# Editing a minibinder against a YceI family protein

A loop phenylalanine, flanked by proline and isoleucine, marked the binding site on this YceI family protein from Acidimicrobiales. The starting minibinder, 64 residues long, rested three side chains against its ring.

Target sequence, possibly one domain of the protein: MTTHVKHQVNDLWTGTWRLDPAQTTITVTAKKLGFFTVPATLAVSSGTIEIDADHEVVSVEVVADANSYTSANPKRNDHIRSADFLDADNHPQLTFRAGSVTGTAKGYHTDGSVTVKGQTFPLELDINNVEAGPRNGSFQATAIIDRNAIGVDKLPSFIIGRDLHLTVNATVELVDV

Starting binder: SDAVEEEERAIRAFVELLYRFLRRLVERLAREGSDPEAFRIALSRYNYLRKIVEKGDFKIIFNV

The two are predicted to dock like this:
């Protein structure tokens, strides 16, 4: 009898999985003045997920390029990359790390951390829409980030909302050692 | 681009409306005197927008 298994960690093949930067998107969305929606993207530099012999995720590391911040407004792009916000010249890497994932009713959850401007903060991701073959896969990760908590706090919250909505649509491939 | 210019016009119009709303709110809260925290917040927001509107310097809002 085939059961409808919720996305369990041990449904994943053992090995090193790498994010494909060209097929992985990171979207960050903010609210301006409580009304206007401001979407932007970041490029992935690298991403690695390690799954052990017991089919447990034991390591996640994703690096994004702070200099790659792109929105529809070029002046915003320059301003967000500047020392007022990401300080991308001095801190070109935005890094996420996690040591485990936990199965949930809708997918997975991870209590990880993100490093922004050289400082590391907790970041929880909800992971959904997992599709995995023997050598390739995809998933979506989402989070709500308090930008003040990660030190991106130049403007008052009534101008740019505290909550940044993160969505990652990831494509991964198995890499044997 | 045309889309950026249209967005900036909408943001400017919204800021000017919000500025006028906040001015009236600050005046009412000051007159009533019953909610010092609401007054402090409204005054801070009003003063922030007043500087932008009076100087015509909307770039700080456009470019974020």

That residue was the target's Phe158. The site also included a hydrophobic patch at Leu33, Phe35 and Phe36, and a helix bearing Lys75, Arg76 and His79. All structures and binding effects here were computed, not measured. Each trial edited the parent, the best binder up to that point.

## Trial 1: valine in place of Ile11, glutamine in place of Phe62

Ile11, in the binder's first helix, lay against the target's Phe36. Phe62, in the third, made backbone hydrogen bonds to the target's Lys32 and Asn73. Predicted binding was improved, and both edits were carried forward. Val11 still met Phe36, and Gln62 kept only the Lys32 bond. The binder's Ile61 and Val64 gained contact with the target's Leu33 and His79, respectively, suggesting a closer fit.

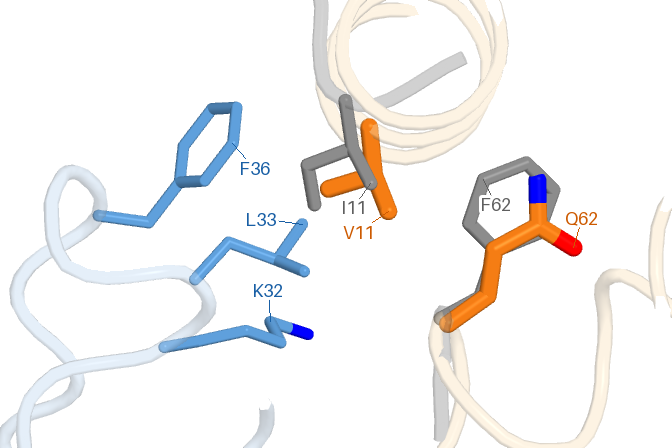
Gln62 and Val11 with the target's Lys32, Leu33 and Phe36; old side chains are gray, new ones orange and target residues blue. The close-ups each come from a single predicted structure, whose polar contacts are dashed; the discussion ignores those that don't recur across predictions.

## Trial 2: histidine in place of Phe14, leucine in place of Ile60

Phe14, in the first helix, covered the target's Leu33, Phe35 and Phe36, while Ile60 grazed its Leu155. Predicted binding was essentially unchanged, and the parent stayed. Both replacements kept those contacts, so the patch apparently tolerated a more polar ring.

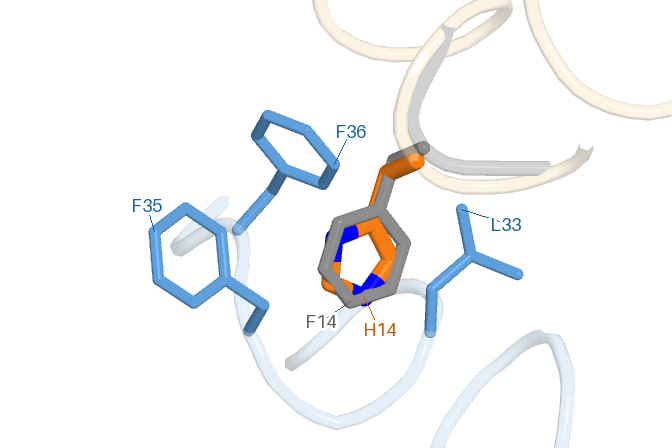
Histidine in place of Phe14, with the target's Leu33, Phe35 and Phe36.

## Trial 3: leucine in place of Arg45, tyrosine in place of Asn63

Arg45, in the second helix, leaned on the target's Phe158. Asn63, in the third, touched the target's Lys75 and made a backbone hydrogen bond to its His79. Computed binding went down sharply. Both positions kept their contacts, and Tyr63 added a hydrogen bond to Lys75, but the binder's Val64 left His79. The bulky ring may have disturbed the chain end.

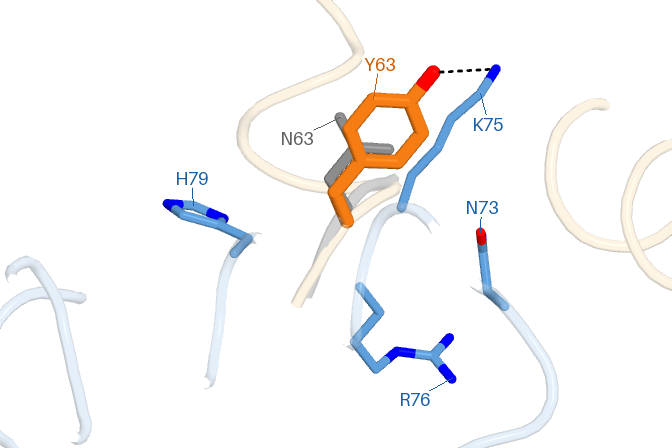
Tyrosine in place of Asn63, with the target's Asn73, Lys75, Arg76 and His79.

## Trial 4: isoleucine in place of Val4, aspartate in place of Val64

Val4, in the first helix, touched the target's Asn73. The terminal Val64 nestled among the target's His79, Phe85, Leu155 and Ile160, with a backbone hydrogen bond to its Arg76. Predicted affinity fell steeply, and the binder could not be placed reliably. Burying a carboxylate in that largely hydrophobic pocket was the likelier cost.

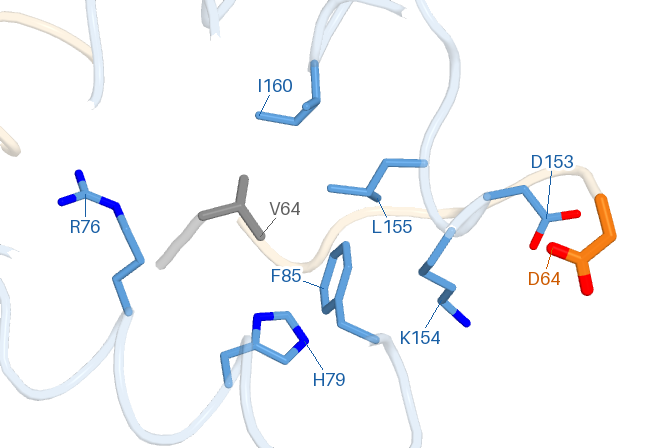
Aspartate in place of Val64, laid onto the parent's pose, with the target's Arg76, His79, Phe85, Leu155 and Ile160.

## Trial 5: isoleucine in place of Glu7, arginine in place of Val11

In the first helix, Glu7 formed a salt bridge with the target's Arg76, and Val11 met its Phe36. The variant was far less likely to bind, by the model, and its position was uncertain. Removing an acid and adding a base probably suited this positively charged surface poorly.

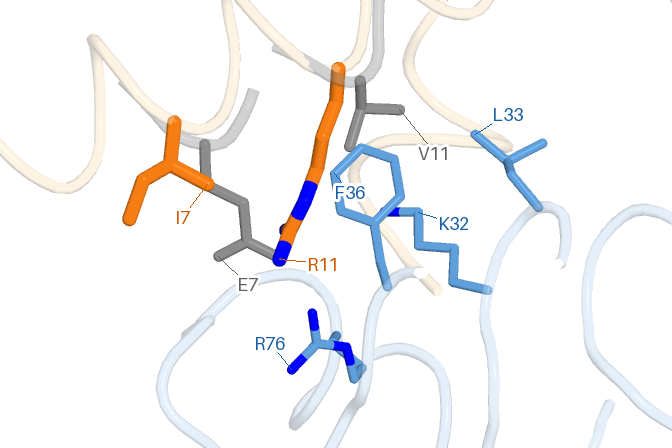
Arg11 and Ile7 with the target's Lys32, Leu33, Phe36 and Arg76.

## Trial 6: methionine in place of Val11, leucine in place of Asn63

Val11 sat against the target's Phe36, and Asn63 engaged its Lys75 and His79. The edits were predicted to weaken binding greatly. Met11 reached the target's Lys32 as well as Phe36, while the binder's Ile61 lost its packing against the target's Lys32 and Leu33. Leu63 touched both former partners but lacked the backbone bond. The longer methionine may have crowded Ile61.

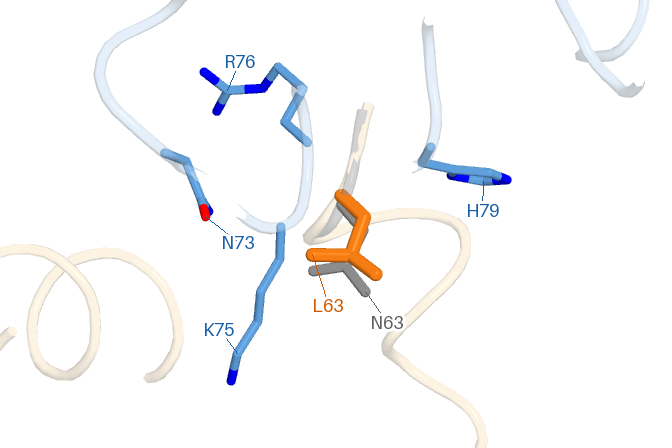
Leucine in place of Asn63, with the target's Asn73, Lys75, Arg76 and His79.

## Trial 7: leucine in place of Glu7, leucine in place of Ile61

Glu7 paired with the target's Arg76. Ile61, in the third helix, touched the target's Lys32, Leu33 and Ile159, its backbone bonding to Lys32. Predicted binding was much reduced, and no dependable arrangement emerged. The lost negative charge, the shifted branch at position 61, or both could have been responsible.

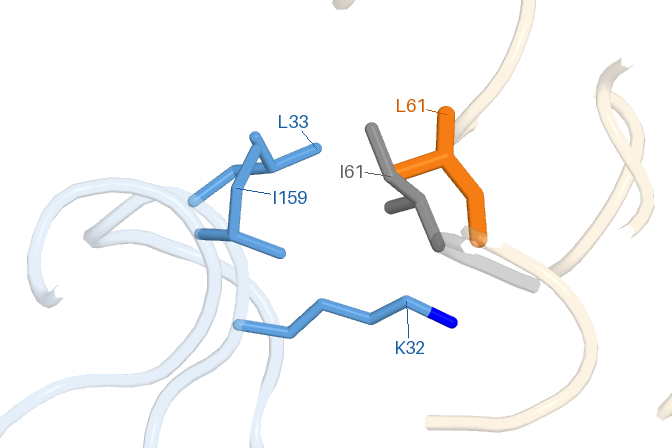
Leucine in place of Ile61, with the target's Lys32, Leu33 and Ile159.

## Trial 8: tryptophan in place of Phe14, serine in place of Tyr48

Phe14 lay on the target's Leu33, Phe35 and Phe36. Tyr48, in the second helix, spanned its Pro156, Phe158 and Ile159. Computed binding went far down. Trp14 kept the patch and added a hydrogen bond to Leu33's backbone, but Ser48 reached only Ile159. Losing the ring's broad cover of the loop was a plausible cause.

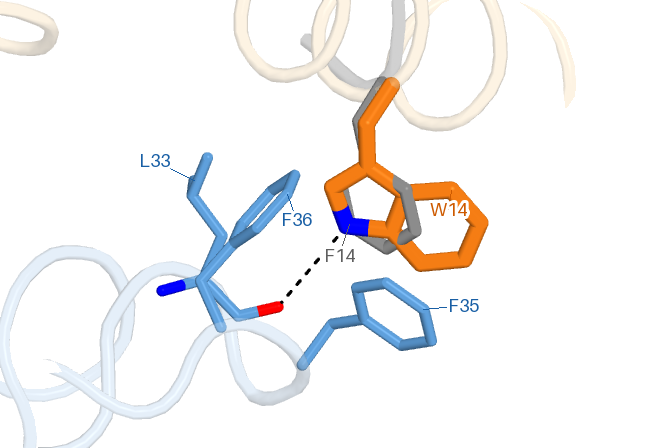
Tryptophan in place of Phe14, with the target's Leu33, Phe35 and Phe36.

## Trial 9: lysine in place of Arg45, phenylalanine in place of Tyr48

Both original residues touched the target's Phe158, and Tyr48 also met its Pro156 and Ile159. Predicted affinity held about level, so the parent remained. The replacements preserved these contacts, suggesting that neither arginine's guanidinium group nor tyrosine's hydroxyl was essential.

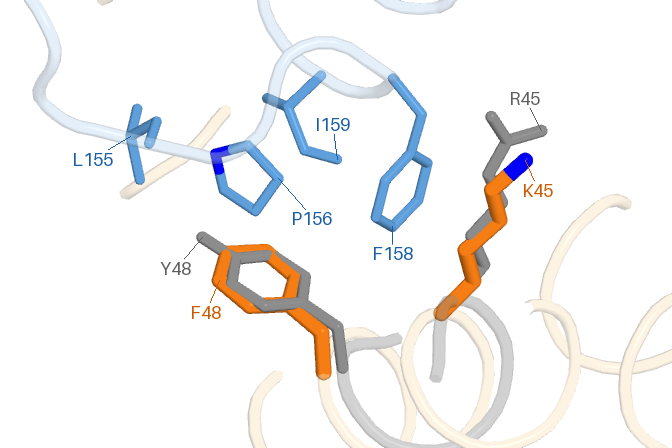
Phe48 and Lys45 with the target's Leu155, Pro156, Phe158 and Ile159.

## Trial 10: valine in place of Arg45, leucine in place of Ile61

Arg45 rested on the target's Phe158, and Ile61 fitted against its Lys32, Leu33 and Ile159. The model made this variant much less likely to bind. Val45 still touched Phe158. Leu61 kept its backbone bond but packed only against Ile159, and the binder's Gln62 lost its bond to Lys32. Leucine's shape may have unsettled the third helix.

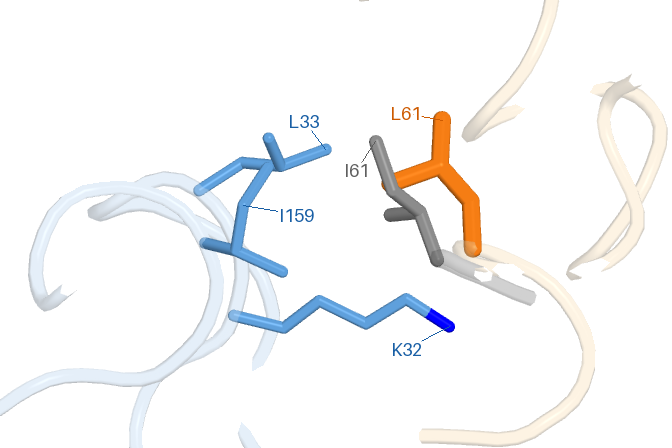
Leucine in place of Ile61, with the target's Lys32, Leu33 and Ile159.

## Trial 11: arginine in place of Glu7, isoleucine in place of Phe14

Glu7 bridged to the target's Arg76, and Phe14 contacted its Leu33, Phe35 and Phe36. Predicted affinity fell a long way. Ile14 retained the patch, but Arg7 lay against Phe36 with no salt bridge, and the binder's Val64 lost the target's Phe85. Repulsion from Arg76 was one possible explanation.

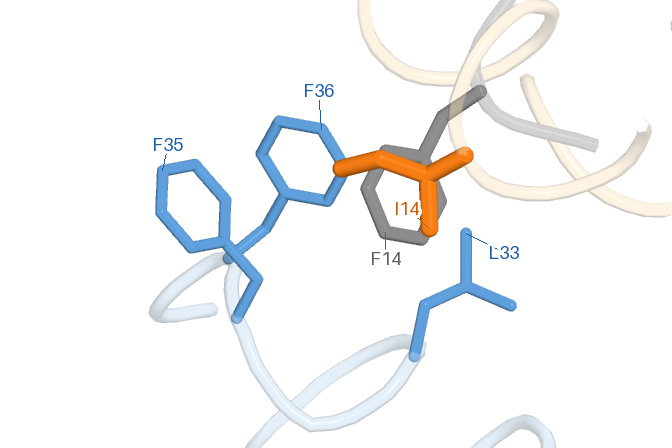
Isoleucine in place of Phe14, with the target's Leu33, Phe35 and Phe36.

## Trial 12: glutamine in place of Arg45, phenylalanine in place of Tyr48

Arg45 met the target's Phe158, while Tyr48 covered its Pro156, Phe158 and Ile159. Computed binding was about the same, and the parent was retained. Gln45 kept its contact, and Phe48 additionally reached the target's Leu155. Position 45 evidently did not need a positive charge.

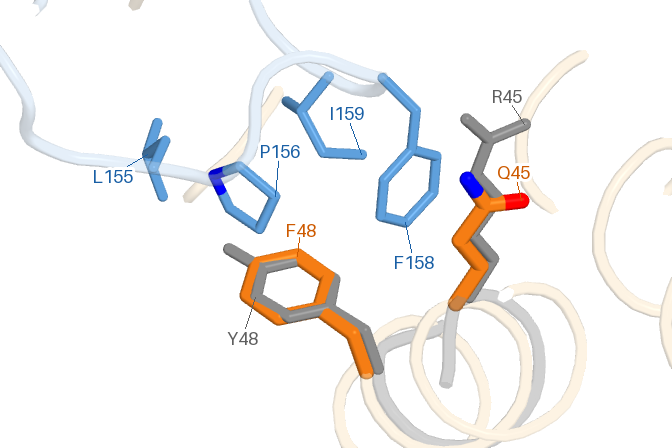
Phe48 and Gln45 with the target's Leu155, Pro156, Phe158 and Ile159.

## Trial 13: proline in place of Glu8, glutamine in place of Asn63

Glu8, in the first helix, made a salt bridge to the target's Lys75. Asn63 touched that lysine and bonded to the target's His79. Predicted binding was severely reduced, leaving the complex poorly defined. Proline removed the charge and probably strained the helix, though the longer amide at 63 may also have contributed.

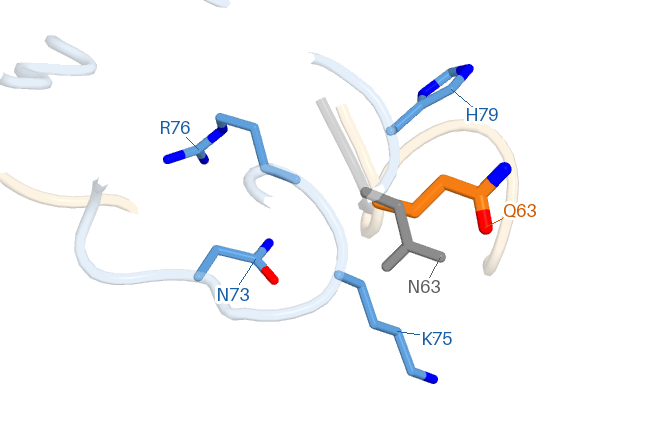
Glutamine in place of Asn63, with the target's Asn73, Lys75, Arg76 and His79.

## Trial 14: valine in place of Tyr48, tyrosine in place of Asn63

Tyr48 lay across the target's Pro156, Phe158 and Ile159, and Asn63 met its Lys75 and His79. Computed binding went down. Val48 kept only Ile159, as serine had. Tyr63 again hydrogen-bonded to Lys75 while the binder's Val64 lost His79. Either reduced loop coverage or a disturbed chain end could explain the decline.

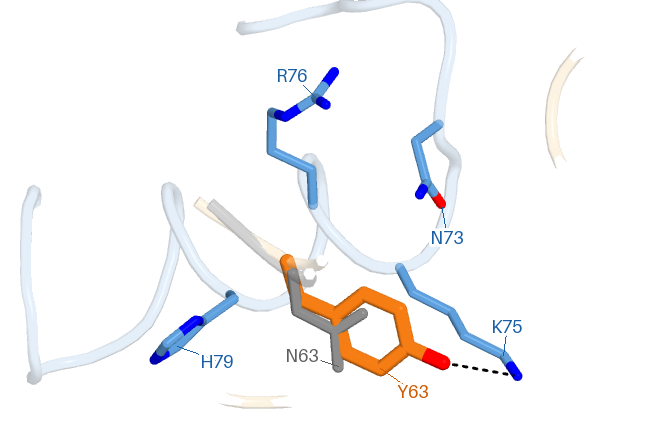
Tyrosine in place of Asn63, with the target's Asn73, Lys75, Arg76 and His79.

## Trial 15: aspartate in place of Glu7, threonine in place of Phe14

Glu7 held its salt bridge with the target's Arg76, and Phe14 covered its Leu33, Phe35 and Phe36. The edits were predicted to strengthen binding, and both were kept. Asp7 only brushed Phe36 and Arg76, and Thr14 gave up Phe35. The binder's Leu18 gained the target's Phe158, and Val64 gained a backbone bond to its Lys32. Both gains had also appeared in weaker variants, so the contacts did not explain the result well.

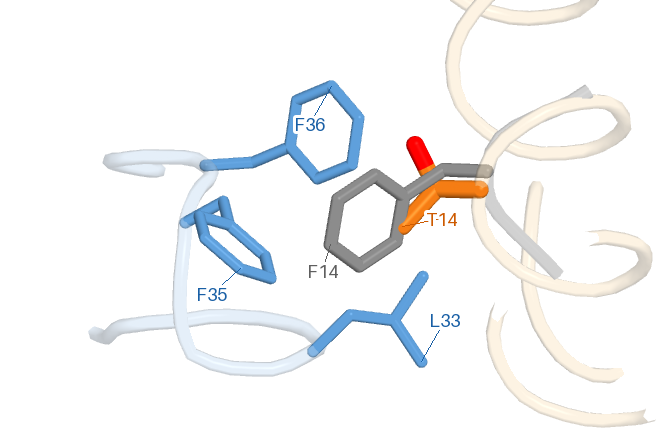
Threonine in place of Phe14, with the target's Leu33, Phe35 and Phe36.

## The final design and what the target wants

The best design came from trial 15 and carried Asp7, Val11, Thr14 and Gln62. Its predicted binding was improved over the start, with a confidently modelled interface.

Final binder: SDAVEEDERAVRATVELLYRFLRRLVERLAREGSDPEAFRIALSRYNYLRKIVEKGDFKIIQNV

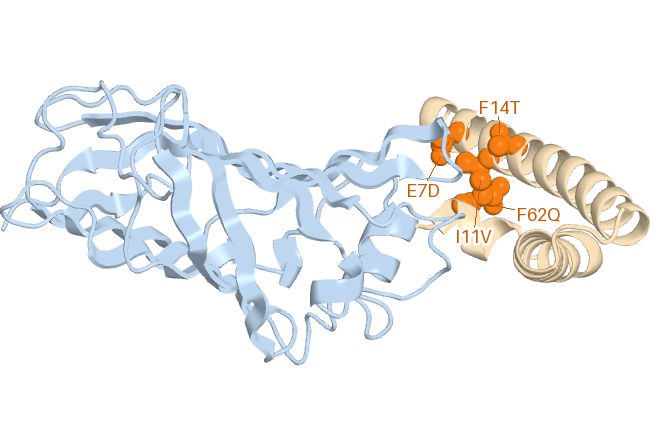
The whole final complex, with the target pale blue, the binder pale orange and side chains differing from the start as orange spheres.

Because edits came in pairs, single-position preferences remained inferences. Against the target's Phe158 loop, the predictions favored an aromatic ring at binder position 48 and a long polar side chain at 45, alongside Leu18 and Leu49. Against the target's Leu33 and Phe36, they favored compact Val11 and Thr14, with no ring required at 14.

At the binder's end, they favored Ile61, Gln62, the short amide of Asn63 and a hydrophobic Val64 facing the target's Phe85, Leu155 and Ile160. Near the target's Lys75 and Arg76, they favored acids at binder positions 7 and 8, although the salt bridge from 7 was dispensable.

The predictions argued against hydrophobic or basic residues at 7, proline at 8, long side chains at 11, leucine or valine at 45, small residues at 48, leucine at 61, larger residues at 63 and an acidic side chain at 64.